Substitutions in a minibinder against the bacterial ribonuclease VapC

Target sequence: MKYFLDSNIVIYFIKGKFRKIGEKLEEHEKDIVIPSVVLAELEYGARNSSDYEKTISVYKAFFDLYPTAVFDKKSSVEYGKLRKILSSNGIIIGPNDMMIAATVLANDGTLITHNVEEFSRVEGLLIEDWTTECVVK

Starting binder sequence: MSKIIRELKLLLKFMERIMKRLGISKEYKKKFKKLLKEFEKIGDKDEEKLEDFLEMLRSFLSEFIEYLLDYDDDDE

Here is the predicted structure of the unmutated complex.
């Protein structure tokens, strides 16, 4: 099983906010994957910081630990499917979140996120929240 | 051994990569080397000392990240 990290999980680990994240990263070390859209989000975040070079260097040190999953042709197929279902139901999700979900679906993975409410709207997406002290229903 | 030691190894690997990318000062490299020597003195079955070291390492990392990212003073 591959575990795909969203941007907030990466930032929480770096800042040491939730111990569970480090425990889970160690437990699943060989199965951690970073979506390329998350790299893009953190690149933008670093450019909004007071010191781009220091911030991006910290993020890249984290990215060096794990492989990247590119948003590829399979991801674009999954994106079209999930977006059509969401729009047919009148549901709005952020465009980056749709691309992240599509990447995870294309790779038959599990998304690691604290934004369970938003991502749970995507049919067939497996979700875990590594910031909780107890298992969410 | 295993869960605490593996988490320590993850944190140490992450810090090493930060130091490699940023060309960190000799002062911080010396502090990091001292932490590695302290880790080597702890037996892999001494869970209390390993837990104490993990907490110290997390505090060091948090302080180090704050030094790198927040020391520029501006949230602009």
């Amino acid at each position: 099983m591959k575990y795909f990290l969203d941007s907030n999980i990466v930032i929480y680990f770096i800042k040491g906010k939730f111990r569970k994240i480090g425990e889970k990263l160690e437990e699943h070390e060989k199965d951690i994957v970073i979506p390329s859209v998350v790299l893009a989000e953190l690149e933008y975040g670093a450019r909004n910081s007071s010191d781009y070079e220091k911030t991006i260097s910290v993020y890249k040190a984290f990215f060096d630990l794990y492989p990247t999953a590119v948003f590829d042709k399979k991801s674009s197929v999954e994106y079209g499917k999930l977006r059509k279902i969401l729009s047919s139901n009148g549901i709005i999700i952020g465009p980056n979140d749709m691309m992240i979900a599509a990447t995870v679906l294309a790779n038959d993975g599990t998304l690691i996120t604290h934004n369970v409410e938003e991502f749970s709207r995507v049919e067939g997406l497996l979700i875990e929240d590594w910031t909780t002290e107890c298992v969410v229903k | 051994m295993s869960k605490i030691i593996r988490e320590l190894k993850l944190l140490l690997k992450f810090m090493e990569r930060i130091m490699k990318r940023l060309g960190i000062s000799k002062e911080y490299k010396k502090k990091f080397k001292k932490l590695l020597k302290e880790f080597e003195k702890i037996g892999d079955k001494d869970e209390e000392k390993l837990e104490d070291f993990l907490e110290m390492l997390r505090s060091f990392l948090s302080e180090f990240i704050e030094y790198l990212l927040d020391y520029d003073d501006d949230d602009e």

All structures and binding outcomes here are computed predictions, and none has been measured.

The first step, Leu22Ile + Asp72Asn + Glu76Gln, is predicted to leave binding about the same. In a binder loop, Ile22 keeps leucine's contact with target Ser57 but loses Lys54. Near the binder's end, Asn72 only grazes target Ser50 and Gln76 finds no steady partner. The starting sequence remains the working design.

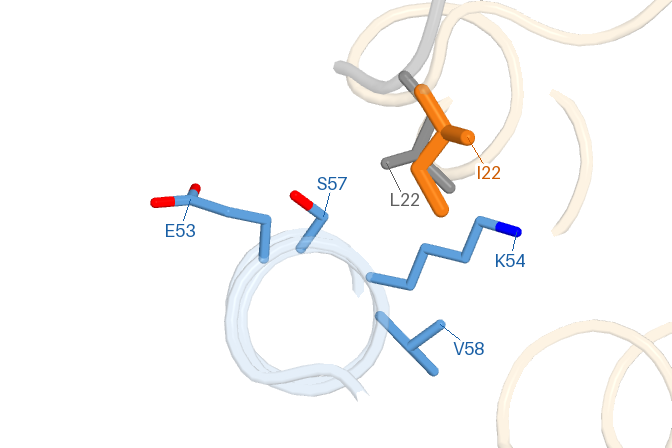
Leu22Ile near target Lys54 and Ser57, with the old side chain gray, the new one orange and target residues blue. Throughout, dashed lines are the polar contacts of just the one model drawn; the text counts only contacts that most of the models share.

Lys3Pro makes no appreciable difference to predicted binding and is set aside. At the start of the binder's first helix, a faint contact with target Glu23 gives way to an equally faint one with Glu26.

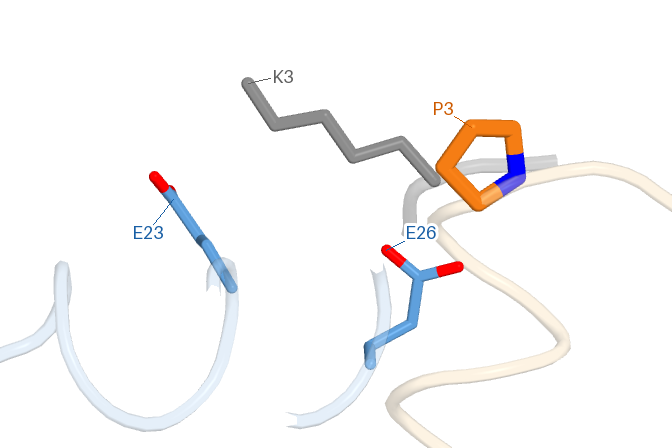
Lys3Pro beside target Glu23 and Glu26.

Leu10Met is predicted to strengthen binding and enters the working design. Leucine in the first helix rests against target Leu25, whereas methionine also reaches Phe13 and Gly22. Its longer, unbranched side chain probably fits this largely nonpolar patch more fully.

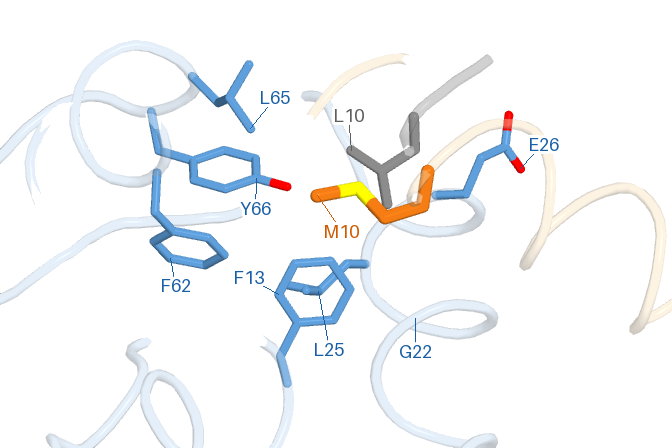
Leu10Met among target Phe13, Gly22 and Leu25.

Arg17Gln + Arg21Ile + Arg58Glu is predicted to weaken binding greatly and is discarded. Binder Arg17 and Arg21 both form salt bridges with target Asp64, while binder Arg58 lies against target Arg19 despite their like charges. The variant cannot be placed reliably on the target. Removing both partners of Asp64 is a plausible cause, but the three effects cannot be separated.

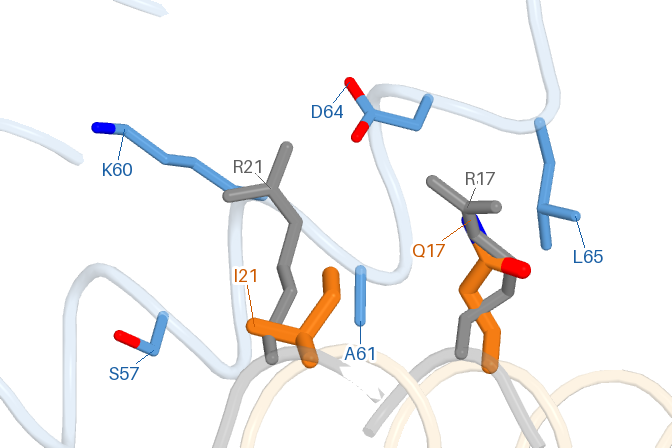
Arg21Ile and Arg17Gln near target Lys60, Ala61, Asp64 and Leu65.

With Leu61His, predicted binding strengthens, and the substitution is kept. Leucine at this position in the binder's third helix has no steady target contact, but histidine hydrogen-bonds to the backbone of target Ile14. The gain likely comes from giving that backbone a polar partner, which leucine's side chain cannot be.

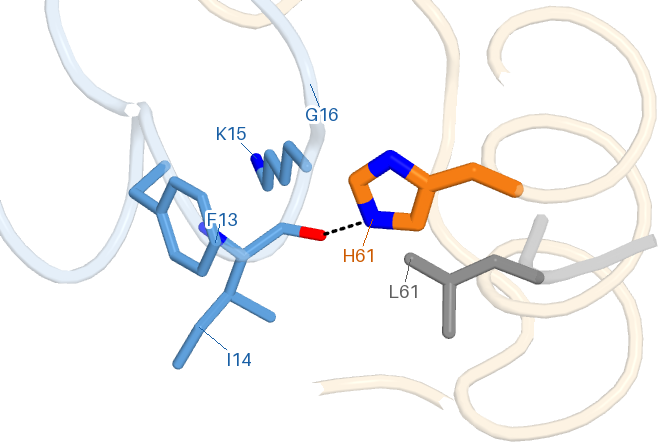
Leu61His beside target Phe13, Ile14, Lys15 and Gly16.

The next step, Arg17Lys + Glu55Gln + Ile65Leu + Tyr71Arg, is predicted to weaken binding and is not adopted. Lys17 stays against target Ala61 and Leu65 and adds Asp64, but lacks arginine's hydrogen bond to the Ala61 backbone. Binder residue 65 shifts from target Lys15 to Ile14 and Val58, and Arg71 loses tyrosine's contact with Lys15. Binder residue 55 has no steady contact in either form. No single substitution can be blamed.

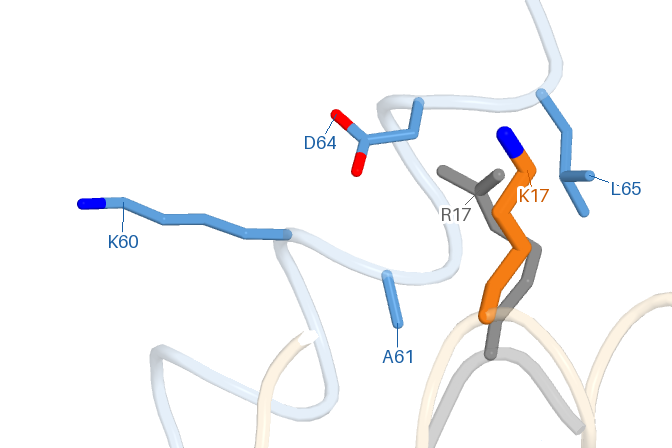
Arg17Lys near target Ala61, Asp64 and Leu65.

Predicted binding holds level with Ile18Val, so the working design keeps isoleucine. That first-helix residue only brushes target Val58 and Ala61, and the smaller valine settles against Ala61 alone, suggesting that the extra carbon contributes little.

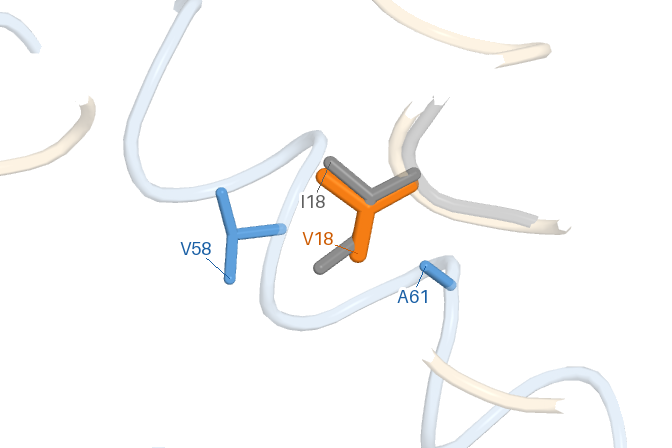
Ile18Val beside target Val58 and Ala61.

Arg21Ser + Leu22Lys + Arg58Tyr is predicted to weaken binding sharply and is dropped. Ser21 gives up the salt bridge to target Asp64 and the packing against Lys60 and Ala61, while Lys22 loses leucine's contacts with target Lys54 and Ser57. Tyr58 lies against target Gly16 and Arg19 without the charge repulsion, yet any benefit is outweighed. Both large setbacks so far replace binder Arg21 and Arg58 together, though only Arg21 has an evident favorable charge pairing to lose.

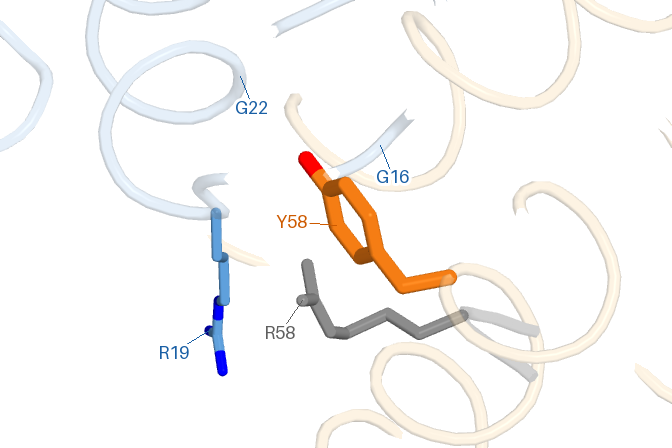
Arg58Tyr near target Gly16 and Arg19.

Lys3Pro, tried on the current working design, again leaves predicted binding essentially unchanged and is not kept. Either residue lies against target Glu23. Nearby, binder Arg6 moves its salt bridge from target Glu23 to Glu26, apparently at little net cost.

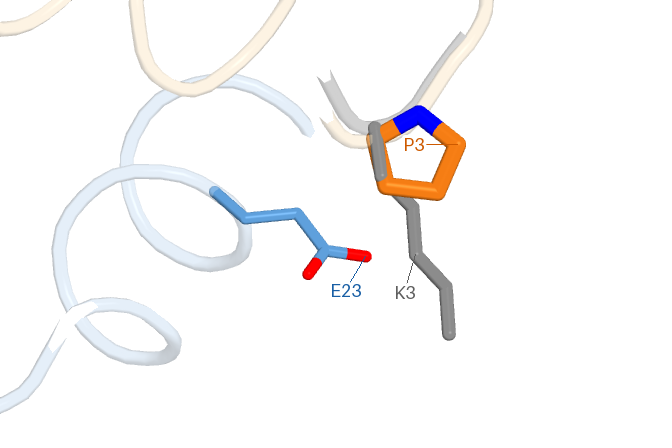
Lys3Pro beside target Glu23.

A large weakening of binding is predicted for Arg6Asp + Phe14Pro + Ile65Val, which is rejected. No reliable bound arrangement emerges, so only the old contacts can guide an explanation. Aspartate puts a negative charge where binder Arg6 meets target Glu23, Glu26 and Glu27. Proline removes the ring nestled among target Phe13, Ile14, Ala61 and Phe62, and may disrupt the middle of the first helix. Either could be damaging, and shortening binder Ile65 beside target Lys15 may also matter.

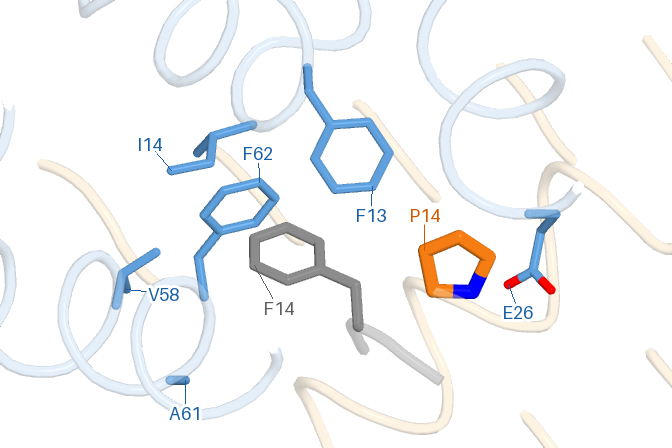
Phe14Pro among target Phe13, Ile14, Ala61 and Phe62.

His61Asn is predicted to weaken binding, and histidine stays. Asparagine makes only glancing contact with target Ile14, and the backbone hydrogen bond disappears. Taken with the leucine result, this suggests that the position needs both a hydrogen-bonding group and the reach and geometry to place it.

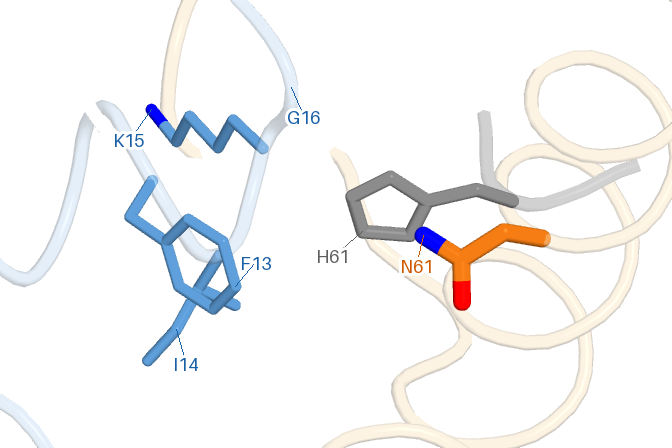
His61Asn beside target Phe13, Ile14 and Gly16.

With Arg6Gln, predicted binding weakens, so the working design retains arginine. Glutamine still lies against target Glu23, Glu26 and Glu27 but cannot form the salt bridge to Glu23. Since that packing survives, positive charge appears to be what this acidic patch rewards.

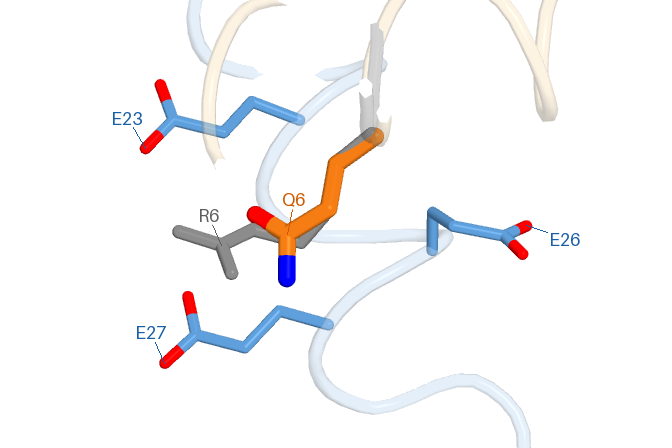
Arg6Gln facing target Glu23, Glu26 and Glu27.

Lys9Tyr has little effect on predicted binding and is left out. The binder's lysine forms a salt bridge with target Glu26, which tyrosine scarcely reaches. This pairing seems dispensable, perhaps because other basic binder residues lie close by.

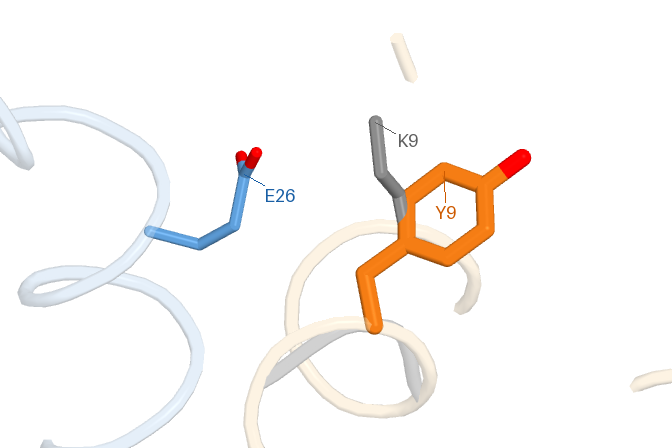
Lys9Tyr beside target Glu26.

Leu69Ile also comes out about even in predicted binding and is not carried forward. In the third helix, isoleucine keeps the contact with target Val58 and loses Thr55. Neighboring binder Leu68 now meets Val58 too, which may compensate.

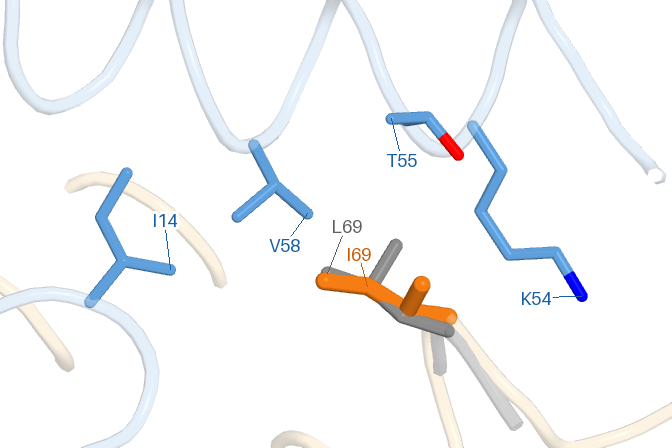
Leu69Ile near target Thr55 and Val58.

Leu12Ile + Arg17Gln + Gly23Asp is predicted to strengthen binding, and all three join the working design. Gln17 preserves the packing against target Ala61 and Leu65 without arginine's backbone hydrogen bond, and binder Arg21 now packs against target Asp64. Binder positions 12 and 23 have no steady target contact before or after, so the contacts do not clearly explain the gain. Arg17Gln, also part of an earlier large setback, is evidently tolerable in this combination, where Arg21 and Arg58 remain.

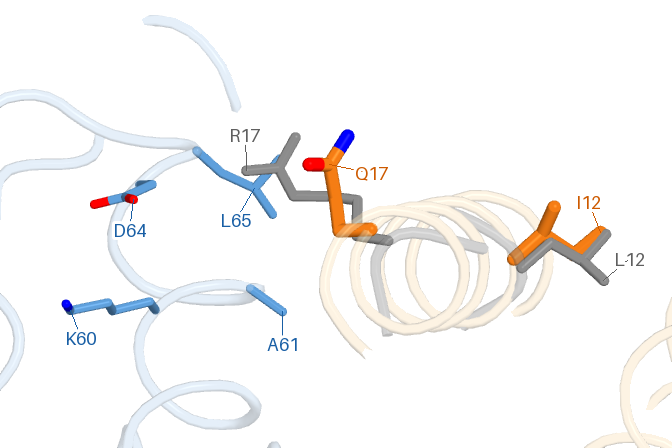
Arg17Gln and Leu12Ile, with target Ala61, Asp64 and Leu65.

Stronger binding is predicted for Glu7Leu, and it is adopted. The first-helix glutamate forms a salt bridge with target Arg19. Leucine gives that up but packs against both Arg19 and Gly22. Covering glycine and the carbon stretch of arginine may be worth more than an exposed ion pair, and the substitution also removes a negative charge near the target's glutamates.

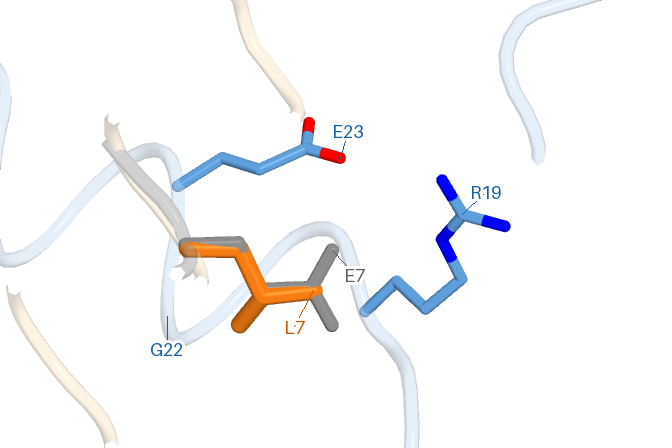
Glu7Leu near target Arg19, Gly22 and Glu23.

Leu11Ile + Glu48Ser + Glu55Lys + Ser62Arg is predicted to strengthen binding and is carried forward whole. In the third helix, Arg62 reaches target Gly16 where serine had no steady contact. Binder His61 adds hydrogen bonds to the backbone of target Phe13 and Gly16. Ile11 loses leucine's contact with target Phe13, and binder positions 48 and 55 stay clear of the target. A closer fit around Gly16 may explain the gain, though no substitution is isolated.

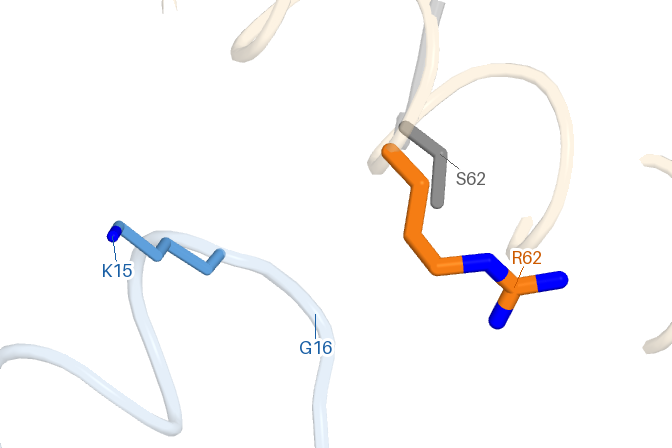
Ser62Arg near target Lys15 and Gly16.

Lys3Pro once more leaves predicted binding about where it was, and lysine stays. Both side chains touch target Glu23, so the charge here seems to matter little.

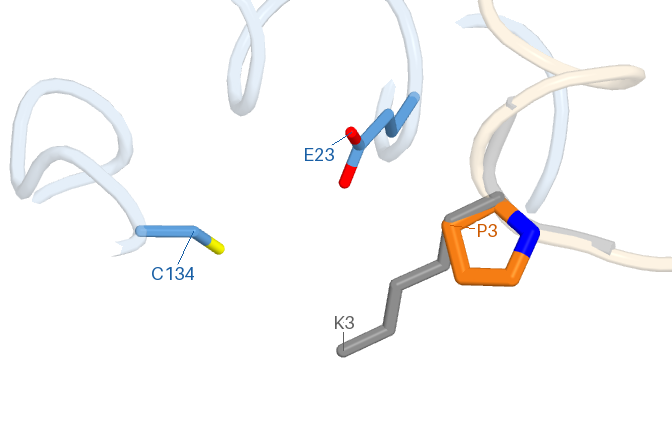
Lys3Pro with target Glu23 and Cys134.

The best design overall carries Glu7Leu + Leu10Met + Leu11Ile + Leu12Ile + Arg17Gln + Gly23Asp + Glu48Ser + Glu55Lys + Leu61His + Ser62Arg. It is predicted to bind far more strongly than the start, and its interface is modelled with confidence.

Final binder sequence: MSKIIRLLKMIIKFMEQIMKRLDISKEYKKKFKKLLKEFEKIGDKDESKLEDFLKMLRSFHREFIEYLLDYDDDDE

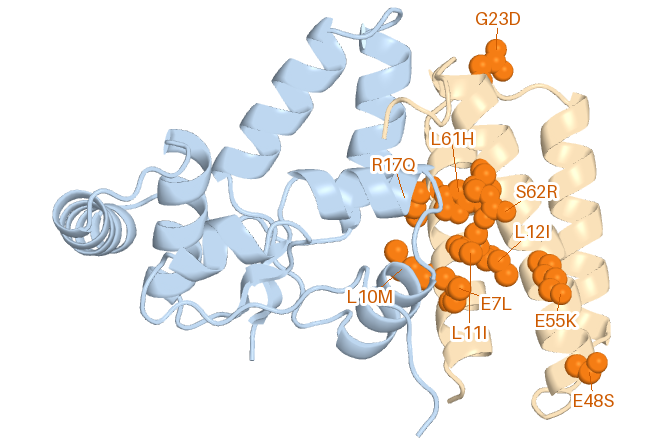
The final complex, with the target pale blue, the binder pale orange and side chains that differ from the start as orange spheres.

Against VapC, the predictions favor a nonpolar face on the binder's first helix. Met10 and Phe14 cover the patch formed by target Phe13, Ile14, Leu25, Ala61 and Phe62, and Leu7 extends the packing to Arg19 and Gly22. Methionine at 10 and leucine at 7 are each supported by a single substitution, while the case for Phe14 rests on its contacts and one combined step.

Around that patch, the predictions favor arginine at binder position 6, facing the target's glutamates, and histidine at 61, bonded to the backbone of target Phe13, Ile14 and Gly16. Less directly, they support keeping binder Arg21 opposite target Asp64 and Leu22 against target Lys54 and Ser57, with Arg62 reaching target Gly16. Binder positions 3, 9, 18 and 69 tolerate the replacements tried, and 17 need not be charged.

The predictions argue against neutralizing binder Arg6 or replacing His61 with asparagine or leucine. Combined steps also caution against an acidic residue at 6, proline at 14, and replacing Arg21 and Arg58 together.